The starting design is a 77-residue helical minibinder set against the Stage 0 sporulation protein A homolog from Thermincola, possibly a single domain of that protein.

Target: MSGFPLKVLIIDDQAGVRHLLEAVAQEEGCQTFTGCNGFEAVDQVKKNQPDLIFMDIRMPGMDGTQALEIILQMGLDIEIVMMTAFAEKEVLDKTPSGRVRYLIKPFDIEEIRSIIRTLADNGNNRQISVG

Starting design: MSEEEEEELREYYYEKFLSFASLFLRFIKAGRLSEEKVEEMFELFDEYSRKVRKFVEDERFRRLVERVEEERRKFRR

Predicted structure:
């Protein structure tokens, strides 16, 4: 049975990155939500319970590493993709594997699409784009 | 805000802008976004490049802007 579109949360303090990733996710048929810091990431997770998060590590205020720890403690079934410039992965070596992965910027659009499509396929063979 | 804090903020935005431009270029070159989304991204790029230009203009910034303009010309023919 086909379900609702994947809910994708995008967290980056740079509006251009948010719009770029949002555009890709929307063209893959996802419902998107955005935020610009770790506090908004936590709030959006509580509010919308996304299936997938793309979150930048380096943000003012609560950064992505801090938000990740809080989100993981919620015990929700969320796929998390941390976006990093390459030097900030030590904390995440200690998180449970299989739910957290890293993309080093700049990454290719196909890496984003592959993550989305794999998650959609694992969910139940559902087709997101019907039409 | 102190002058030092303002400088740190400007450098932070400059680095974030460069990160955005790099992603944008990769995504545009792949040719996988709709025309409407591409137009939105060029408008956003113009807004942020104007802001960054007021504070910093160096060879790295100019090269990125030129590469984006090259892609804009291809997009419009």
């Amino acid at each position: 049975m086909s379900g609702f579109p994947l809910k994708v949360l995008i967290i980056d303090d740079q509006a251009g990155v948010r719009h770029l990733l949002e555009a890709v996710a929307q063209e893959e048929g996802c419902q998107t939500f955005t935020g610009c810091n770790g506090f908004e990431a936590v709030d959006q997770v509580k509010k919308n319970q996304p299936d997938l998060i793309f979150m930048d590590i380096r943000m003012p205020g609560m950064d992505g590493t801090q938000a990740l720890e809080i989100i993981l403690q919620m015990g929700l079934d969320i796929e998390i993709v941390m976006m990093t410039a390459f030097a900030e992965k030590e904390v995440l070596d200690k998180t449970p594997s299989g739910r957290v992965r890293y993309l080093i910027k700049p990454f290719d659009i196909e890496e984003i699409r592959s993550i989305i499509r794999t998650l959609a396929d694992n969910g139940n063979n559902r087709q997101i784009s019907v039409g | 805000m102190s002058e030092e804090e303002e400088e740190e903020l400007r450098e932070y935005y400059y680095e974030k802008f460069l990160s955005f431009a790099s992603l944008f270029l990769r995504f545009i070159k792949a040719g996988r976004l709709s025309e409407e989304k591409v137009e939105e991204m060029f408008e956003l790029f113009d807004e942020y490049s104007r802001k960054v230009r007021k504070f910093v203009e160096d060879e790295r910034f100019r090269r990125l802007v030129e590469r984006v303009e090259e892609e804009r010309r291809k997009f419009r023919r």

The binder's first helix carries most of the interface. Its Lys16 forms salt bridges with target Asp12, Asp13 and Asp56, while its Phe20, Leu23 and Phe27 cover a largely nonpolar surface that includes target Val17, Leu20, Pro106 and Ile109. A loop leads into the second helix, which lies along target His19 and Ala23. All structures and changes in binding described here come from computation, not measurement.

Each variant mutates the baseline, the best binder so far, and is compared with it.

Problem. What do p.Ser19Gly and p.Ser22Leu, both in the first helix, do to the starting design?

Solution. Predicted affinity falls sharply, and the binder cannot be placed reliably. Ser19 had grazed target Lys105, and Ser22 rested on target Pro106. Glycine may loosen the helix, or leucine may crowd the proline.

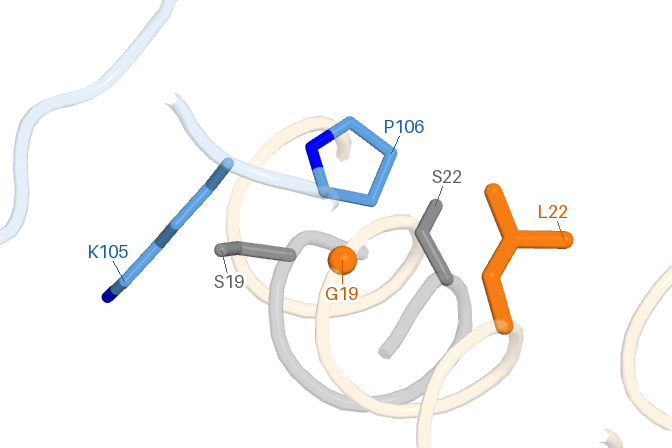
Mutations p.Ser19Gly and p.Ser22Leu near target Lys105 and Pro106, with old side chains gray, new ones orange and target residues blue. Throughout, dashed lines are the polar contacts of just the one model drawn; the text counts only contacts that most of the models share.

Problem. How does the first helix respond to p.Phe20Ile with p.Leu23Asp?

Solution. Predicted affinity drops steeply, with no dependable pose. Phe20 had covered target Gln14, Gly16 and Val17, while Leu23 met target Val17 and Lys105 through Phe107. Burying aspartate's charge there is probably costly, and isoleucine lacks the ring's broad face.

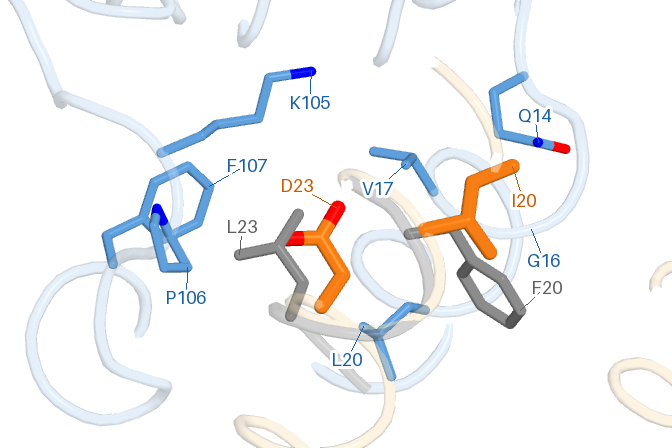
Mutations p.Phe20Ile and p.Leu23Asp, overlaid on the baseline pose near target Val17 and Pro106.

Problem. What follows from p.Arg26Phe in the first helix and p.Arg32Met in the loop?

Solution. Predicted affinity falls. Arg26's salt bridge to target Asp108 and Arg32's to target Glu110 both disappear. Phe26 lies against target Ile109 and Arg113, while Met32 only brushes target Glu27. The pose shifts, taking binder Ser22 and Leu23 off target Pro106, which suggests that Arg26 helps hold the helix in register.

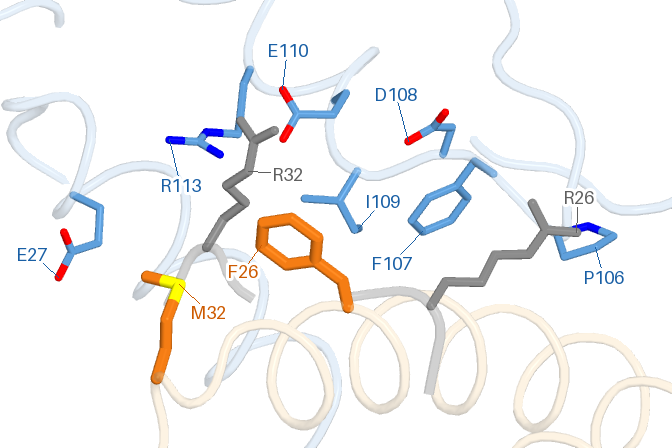
Mutations p.Arg26Phe and p.Arg32Met near target Asp108, Ile109, Glu110 and Arg113.

Problem. How does a variant fare with p.Tyr12Arg in the first helix and p.Lys37Phe in the second?

Solution. There is a large fall in predicted affinity, and the pose is uncertain. Tyr12 had hydrogen-bonded to target Asp13 and leaned on target Arg58, which could repel an arginine. Where Lys37 met target Ala23, a rigid ring may fit poorly.

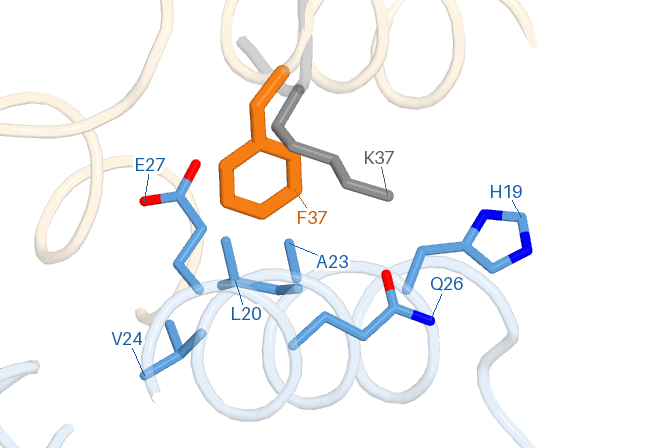
Mutation p.Lys37Phe, overlaid on the baseline pose near target Ala23 and Glu27.

Problem. What comes of p.Leu23Ile in the first helix and p.Arg32Ala in the loop?

Solution. Predicted affinity rises, making this the baseline. Ile23 keeps leucine's contacts with target Lys105 through Phe107 and trades target Val17 for Leu20. Ala32 still touches target Ile109, giving up the salt bridge to target Glu110 but removing a positive charge beside target Arg113. Better fit, reduced repulsion or both could be responsible.

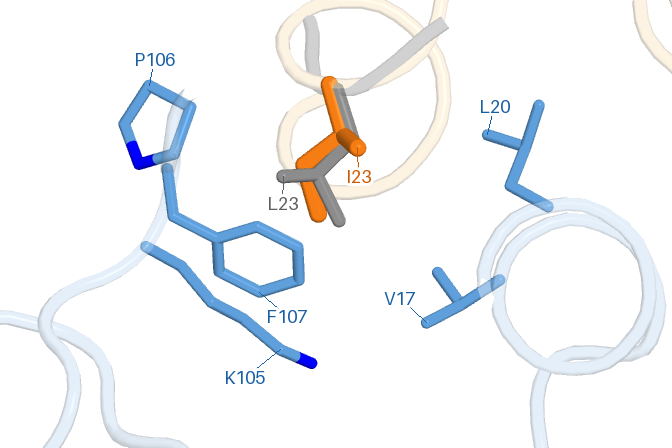
Mutation p.Leu23Ile among target Val17, Leu20, Lys105, Pro106 and Phe107.

Problem. What is the effect of p.Phe20Leu in the first helix with p.Leu33Glu in the loop?

Solution. Predicted affinity plunges, and no trustworthy pose emerges. Binder Phe20 and Leu33 had both touched target Leu20. Shrinking one and charging the other plausibly strips nonpolar cover from this part of the target.

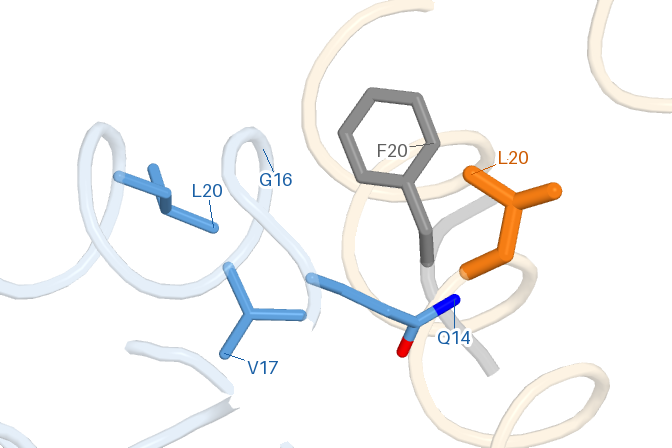
Mutation p.Phe20Leu beside target Gln14, Gly16, Val17 and Leu20.

Problem. Where do p.Lys16Arg and p.Ile23Val, both in the first helix, leave the design?

Solution. Predicted affinity falls a long way, leaving the binder's placement unresolved. Lys16 had bridged target Asp12, Asp13 and Asp56, and arginine's broader tip may not fit among them despite carrying the same charge. Valine, a carbon smaller than isoleucine, may leave a gap between target Leu20 and Pro106.

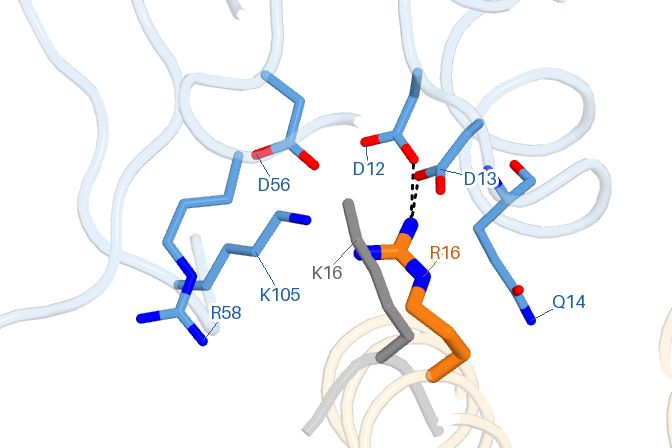
Mutation p.Lys16Arg near target Asp12, Asp13, Asp56 and Lys105.

Problem. What happens with p.Glu15Met and p.Phe27Tyr in the first helix?

Solution. A steep fall in predicted affinity follows, without a credible pose. Methionine cannot reproduce Glu15's salt bridge to target Arg58. Phe27 had nestled among target Leu20, Val24, Phe107 and Ile109, where tyrosine's hydroxyl might lack room or a partner.

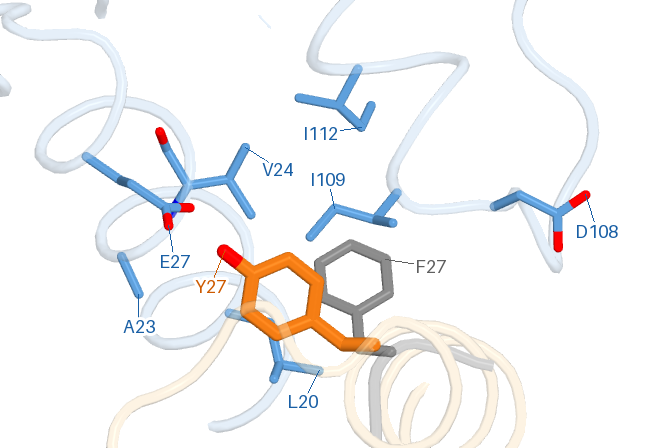
Mutation p.Phe27Tyr, overlaid on the baseline pose near target Leu20, Val24 and Ile109.

Problem. How do p.Arg26His in the first helix and p.Glu40His in the second affect binding?

Solution. Predicted affinity falls markedly. His26 touches target Pro106 and Asp108 but loses arginine's backbone hydrogen bond to the former and salt bridge to the latter, probably being too short and mostly uncharged. His40 meets target His19 more fully than Glu40 did, yet binder Phe20 loses target Gln14 and binder Phe27 loses target Phe107.

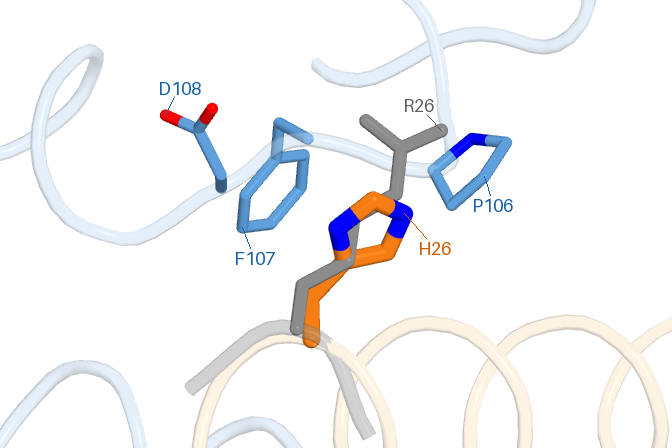
Mutation p.Arg26His beside target Pro106, Phe107 and Asp108.

Problem. What results from p.Lys16His in the first helix and p.Met41Phe in the second?

Solution. Predicted affinity tumbles, and the pose is in doubt. Histidine is unlikely to replace lysine's reach and charge among the target's aspartates. Flexible Met41 had fitted against target His19 and Leu20, where a ring may be too bulky.

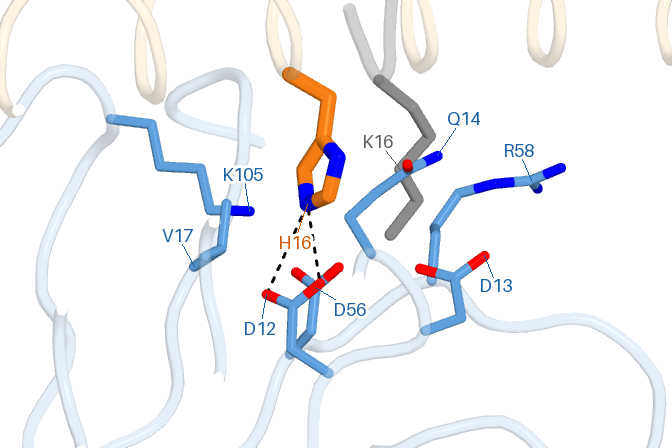
Mutation p.Lys16His near target Asp12, Asp13 and Asp56.

Problem. What do p.Phe17Ile and p.Ser19Thr in the first helix bring?

Solution. Predicted affinity rises, and both mutations enter the baseline. Phe17 had skimmed target Gln14, whereas Ile17 makes no lasting target contact. Thr19 replaces serine's hydrogen bond to target Lys105 with close packing. Its extra methyl may fill space, though these contacts do not clearly explain the gain.

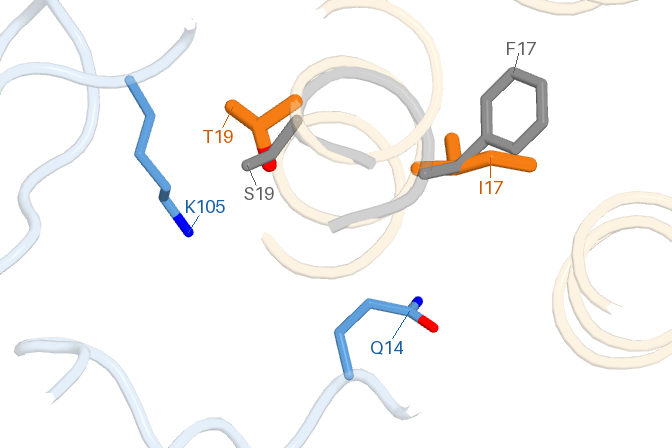
Mutations p.Ser19Thr and p.Phe17Ile with target Lys105 and Gln14.

Problem. How does the design take p.Ser22Gly in the first helix and p.Ala32Ser in the loop?

Solution. Predicted affinity holds about level, so the baseline stays. Gly22 retains only a faint touch on target Pro106. Ser32 exchanges alanine's contact with target Ile109 for a hydrogen bond to target Arg113. Either both positions tolerate small residues or the effects cancel.

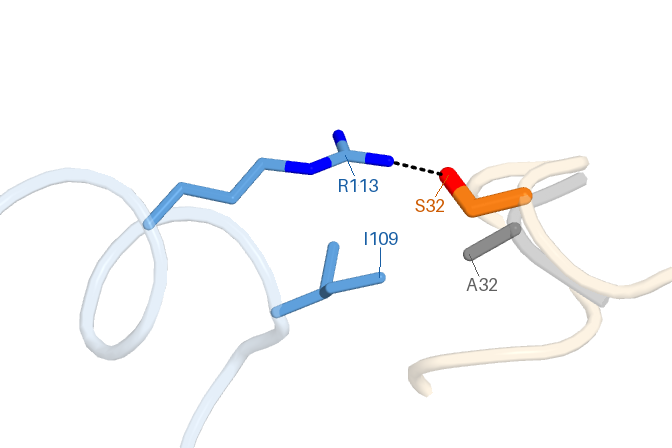
Mutation p.Ala32Ser near target Ile109 and Arg113.

Problem. What is the outcome of p.Tyr13Ser in the first helix with p.Glu40Leu in the second?

Solution. Predicted affinity is essentially unchanged, and neither mutation is kept. Binder position 13 has no steady target contact either way. Leu40 lies against target His19 in place of Glu40's hydrogen bond, apparently an even trade. Target Gln14 gains contact with binder Lys16 and loses it with binder Phe20.

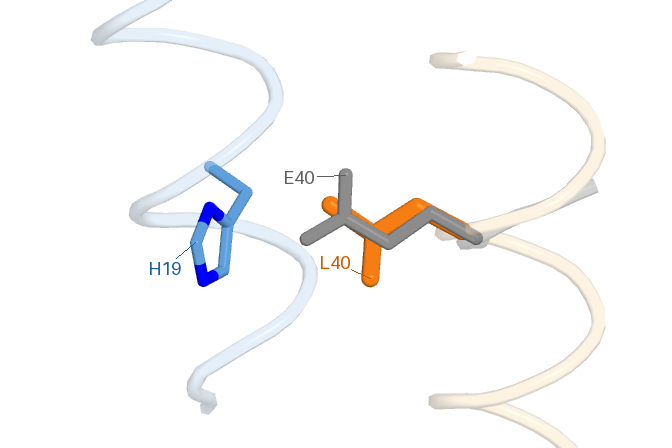
Mutation p.Glu40Leu beside target His19.

Problem. What do p.Glu15Arg and p.Arg26Asn in the first helix do?

Solution. Predicted affinity falls. Arg15 turns a salt bridge with target Arg58 into a meeting of like charges. Asn26 hydrogen-bonds to target Asp108 and the backbone of target Phe107, but lacks arginine's salt bridge and its hold on target Pro106. Either lost charge pair could account for the decline.

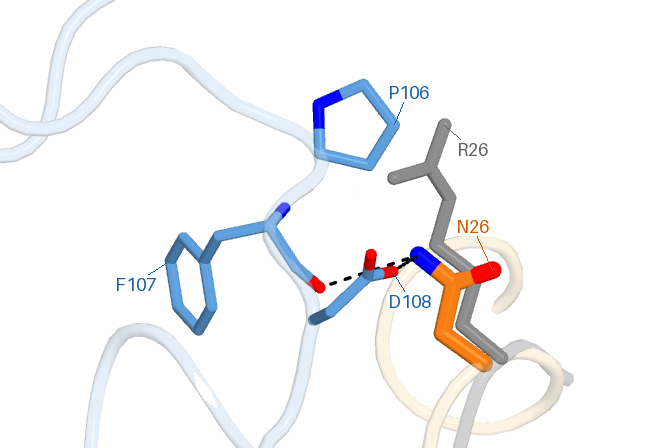
Mutation p.Arg26Asn beside target Pro106, Phe107 and Asp108.

Problem. How does the first helix fare with p.Tyr12Phe and p.Ala30Asp?

Solution. The variant's predicted affinity falls. Phe12 keeps contact with target Arg58 and adds target Pro60, but has no hydroxyl to bond with target Asp13. Asp30 meets target Ile109 more closely than alanine did, while bringing a negative charge near target Asp108, a likely penalty.

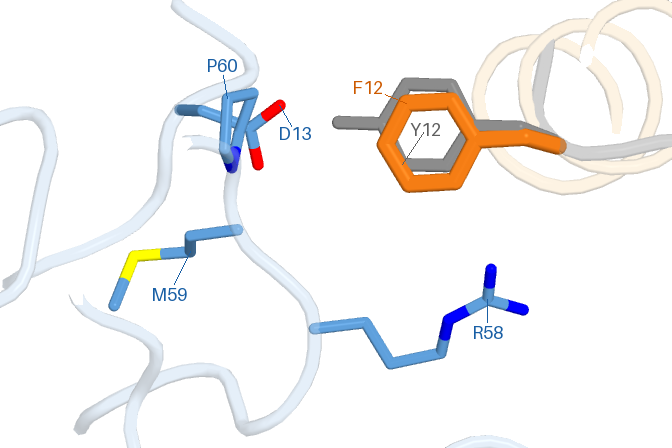
Mutation p.Tyr12Phe near target Asp13, Arg58 and Pro60.

Problem. What follows from p.Leu44Phe and p.Tyr48Leu in the second helix?

Solution. Predicted affinity falls heavily. Phe44 adds target Gly16 to leucine's contact with His19, and Leu48 presses on target Gln14, which tyrosine only grazed. However, binder Tyr12 and Glu15 lose target Arg58, and binder Phe20 loses target Gln14. The added bulk at position 44 may lever the first helix away.

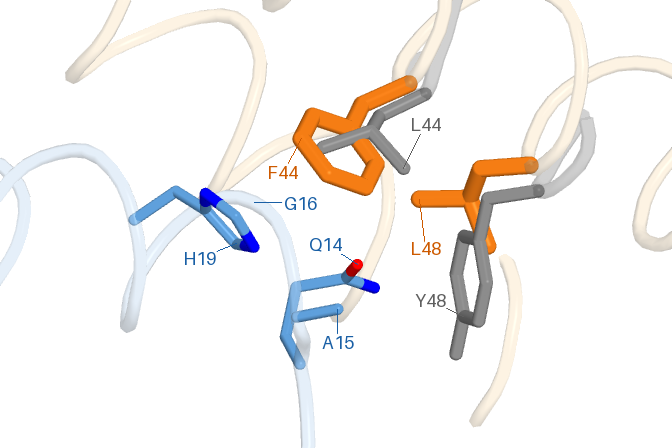
Mutations p.Leu44Phe and p.Tyr48Leu near target Gln14, Gly16 and His19.

Problem. What comes of p.Lys37Leu and p.Glu40Leu in the second helix?

Solution. Predicted affinity rises, and the pair joins the baseline. Lys37 had brushed target His19 and Ala23, while Leu37 lightly meets target Leu20 and Ala23. Leu40 again swaps a hydrogen bond for packing against target His19, and binder Phe27 gains contact with target Asp108. Since p.Glu40Leu was neutral alongside p.Tyr13Ser, the gain may come from Leu37 or from the leucines, a helical turn apart, forming a nonpolar patch together.

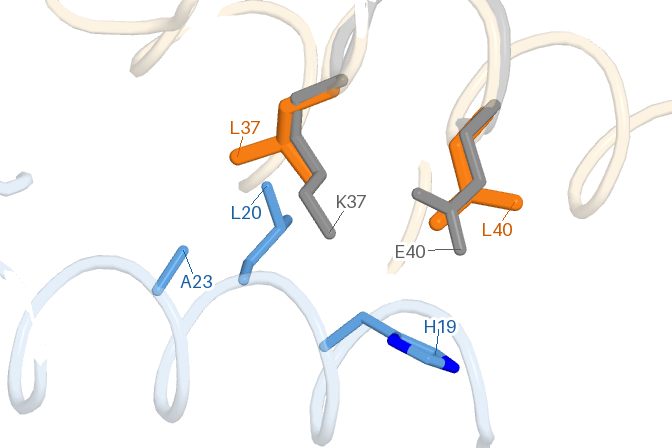
Mutations p.Lys37Leu and p.Glu40Leu beside target His19, Leu20 and Ala23.

Problem. What is the effect of p.Leu44Asp and p.Tyr48Phe in the second helix?

Solution. Predicted affinity falls. Asp44 touches target Gly16 and hydrogen-bonds to target His19, where leucine made nonpolar contact, and Phe48 meets target Gln14 as tyrosine did. Binder Arg26 loses its backbone bond to target Pro106, and binder Met41 loses target Gly16. The new hydrogen bond may not repay the cost of partly burying a charge.

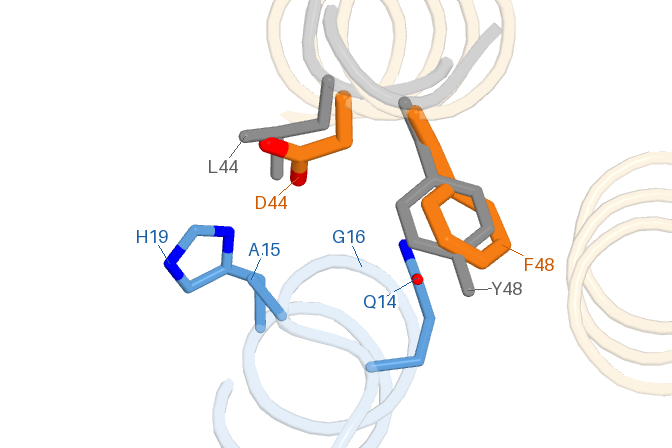
Mutations p.Leu44Asp and p.Tyr48Phe near target Gln14, Gly16 and His19.

The best design carries p.Phe17Ile, p.Ser19Thr, p.Leu23Ile, p.Arg32Ala, p.Lys37Leu and p.Glu40Leu. Its predicted affinity is far above that of the start, and its interface is modelled with confidence.

Final design: MSEEEEEELREYYYEKILTFASIFLRFIKAGALSEELVELMFELFDEYSRKVRKFVEDERFRRLVERVEEERRKFRR

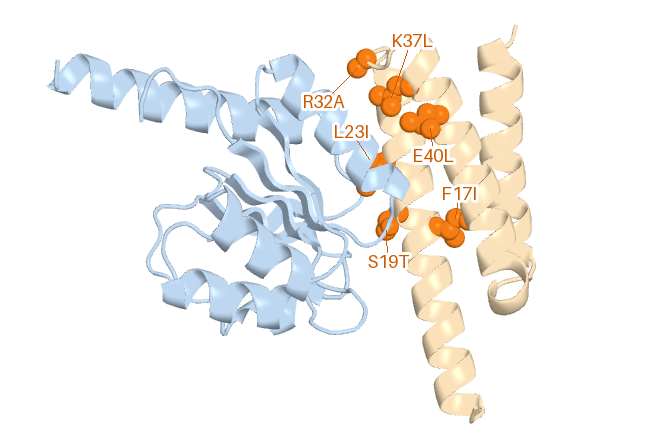
The final complex, with the target pale blue, the binder pale orange and side chains that differ from the start as orange spheres.

Because the mutations came in pairs, lessons about single positions are inferences. The predictions favor a first helix with polar anchors at both ends of its binding face: Lys16 among the target's aspartates, Tyr12 bonding to target Asp13, Glu15 opposite target Arg58, and Arg26 reaching target Pro106 and Asp108. Between and beside these, they favor a close nonpolar fit, with Phe20, Ile23 and Phe27 covering the target surface from Val17 and Leu20 across to Phe107 and Ile109, and Thr19 against target Lys105.

Small residues appear to suit binder positions 22 and 32. Along target His19 and Leu20, the predictions favor aliphatic side chains, namely Leu33, Leu37, Leu40, Met41 and Leu44. They argue against charges in this nonpolar area, aromatic rings at binder positions 37, 41 and 44, and like charges facing target Arg58 or Asp108. Even conservative replacements of binder Lys16 or Phe27 are best avoided.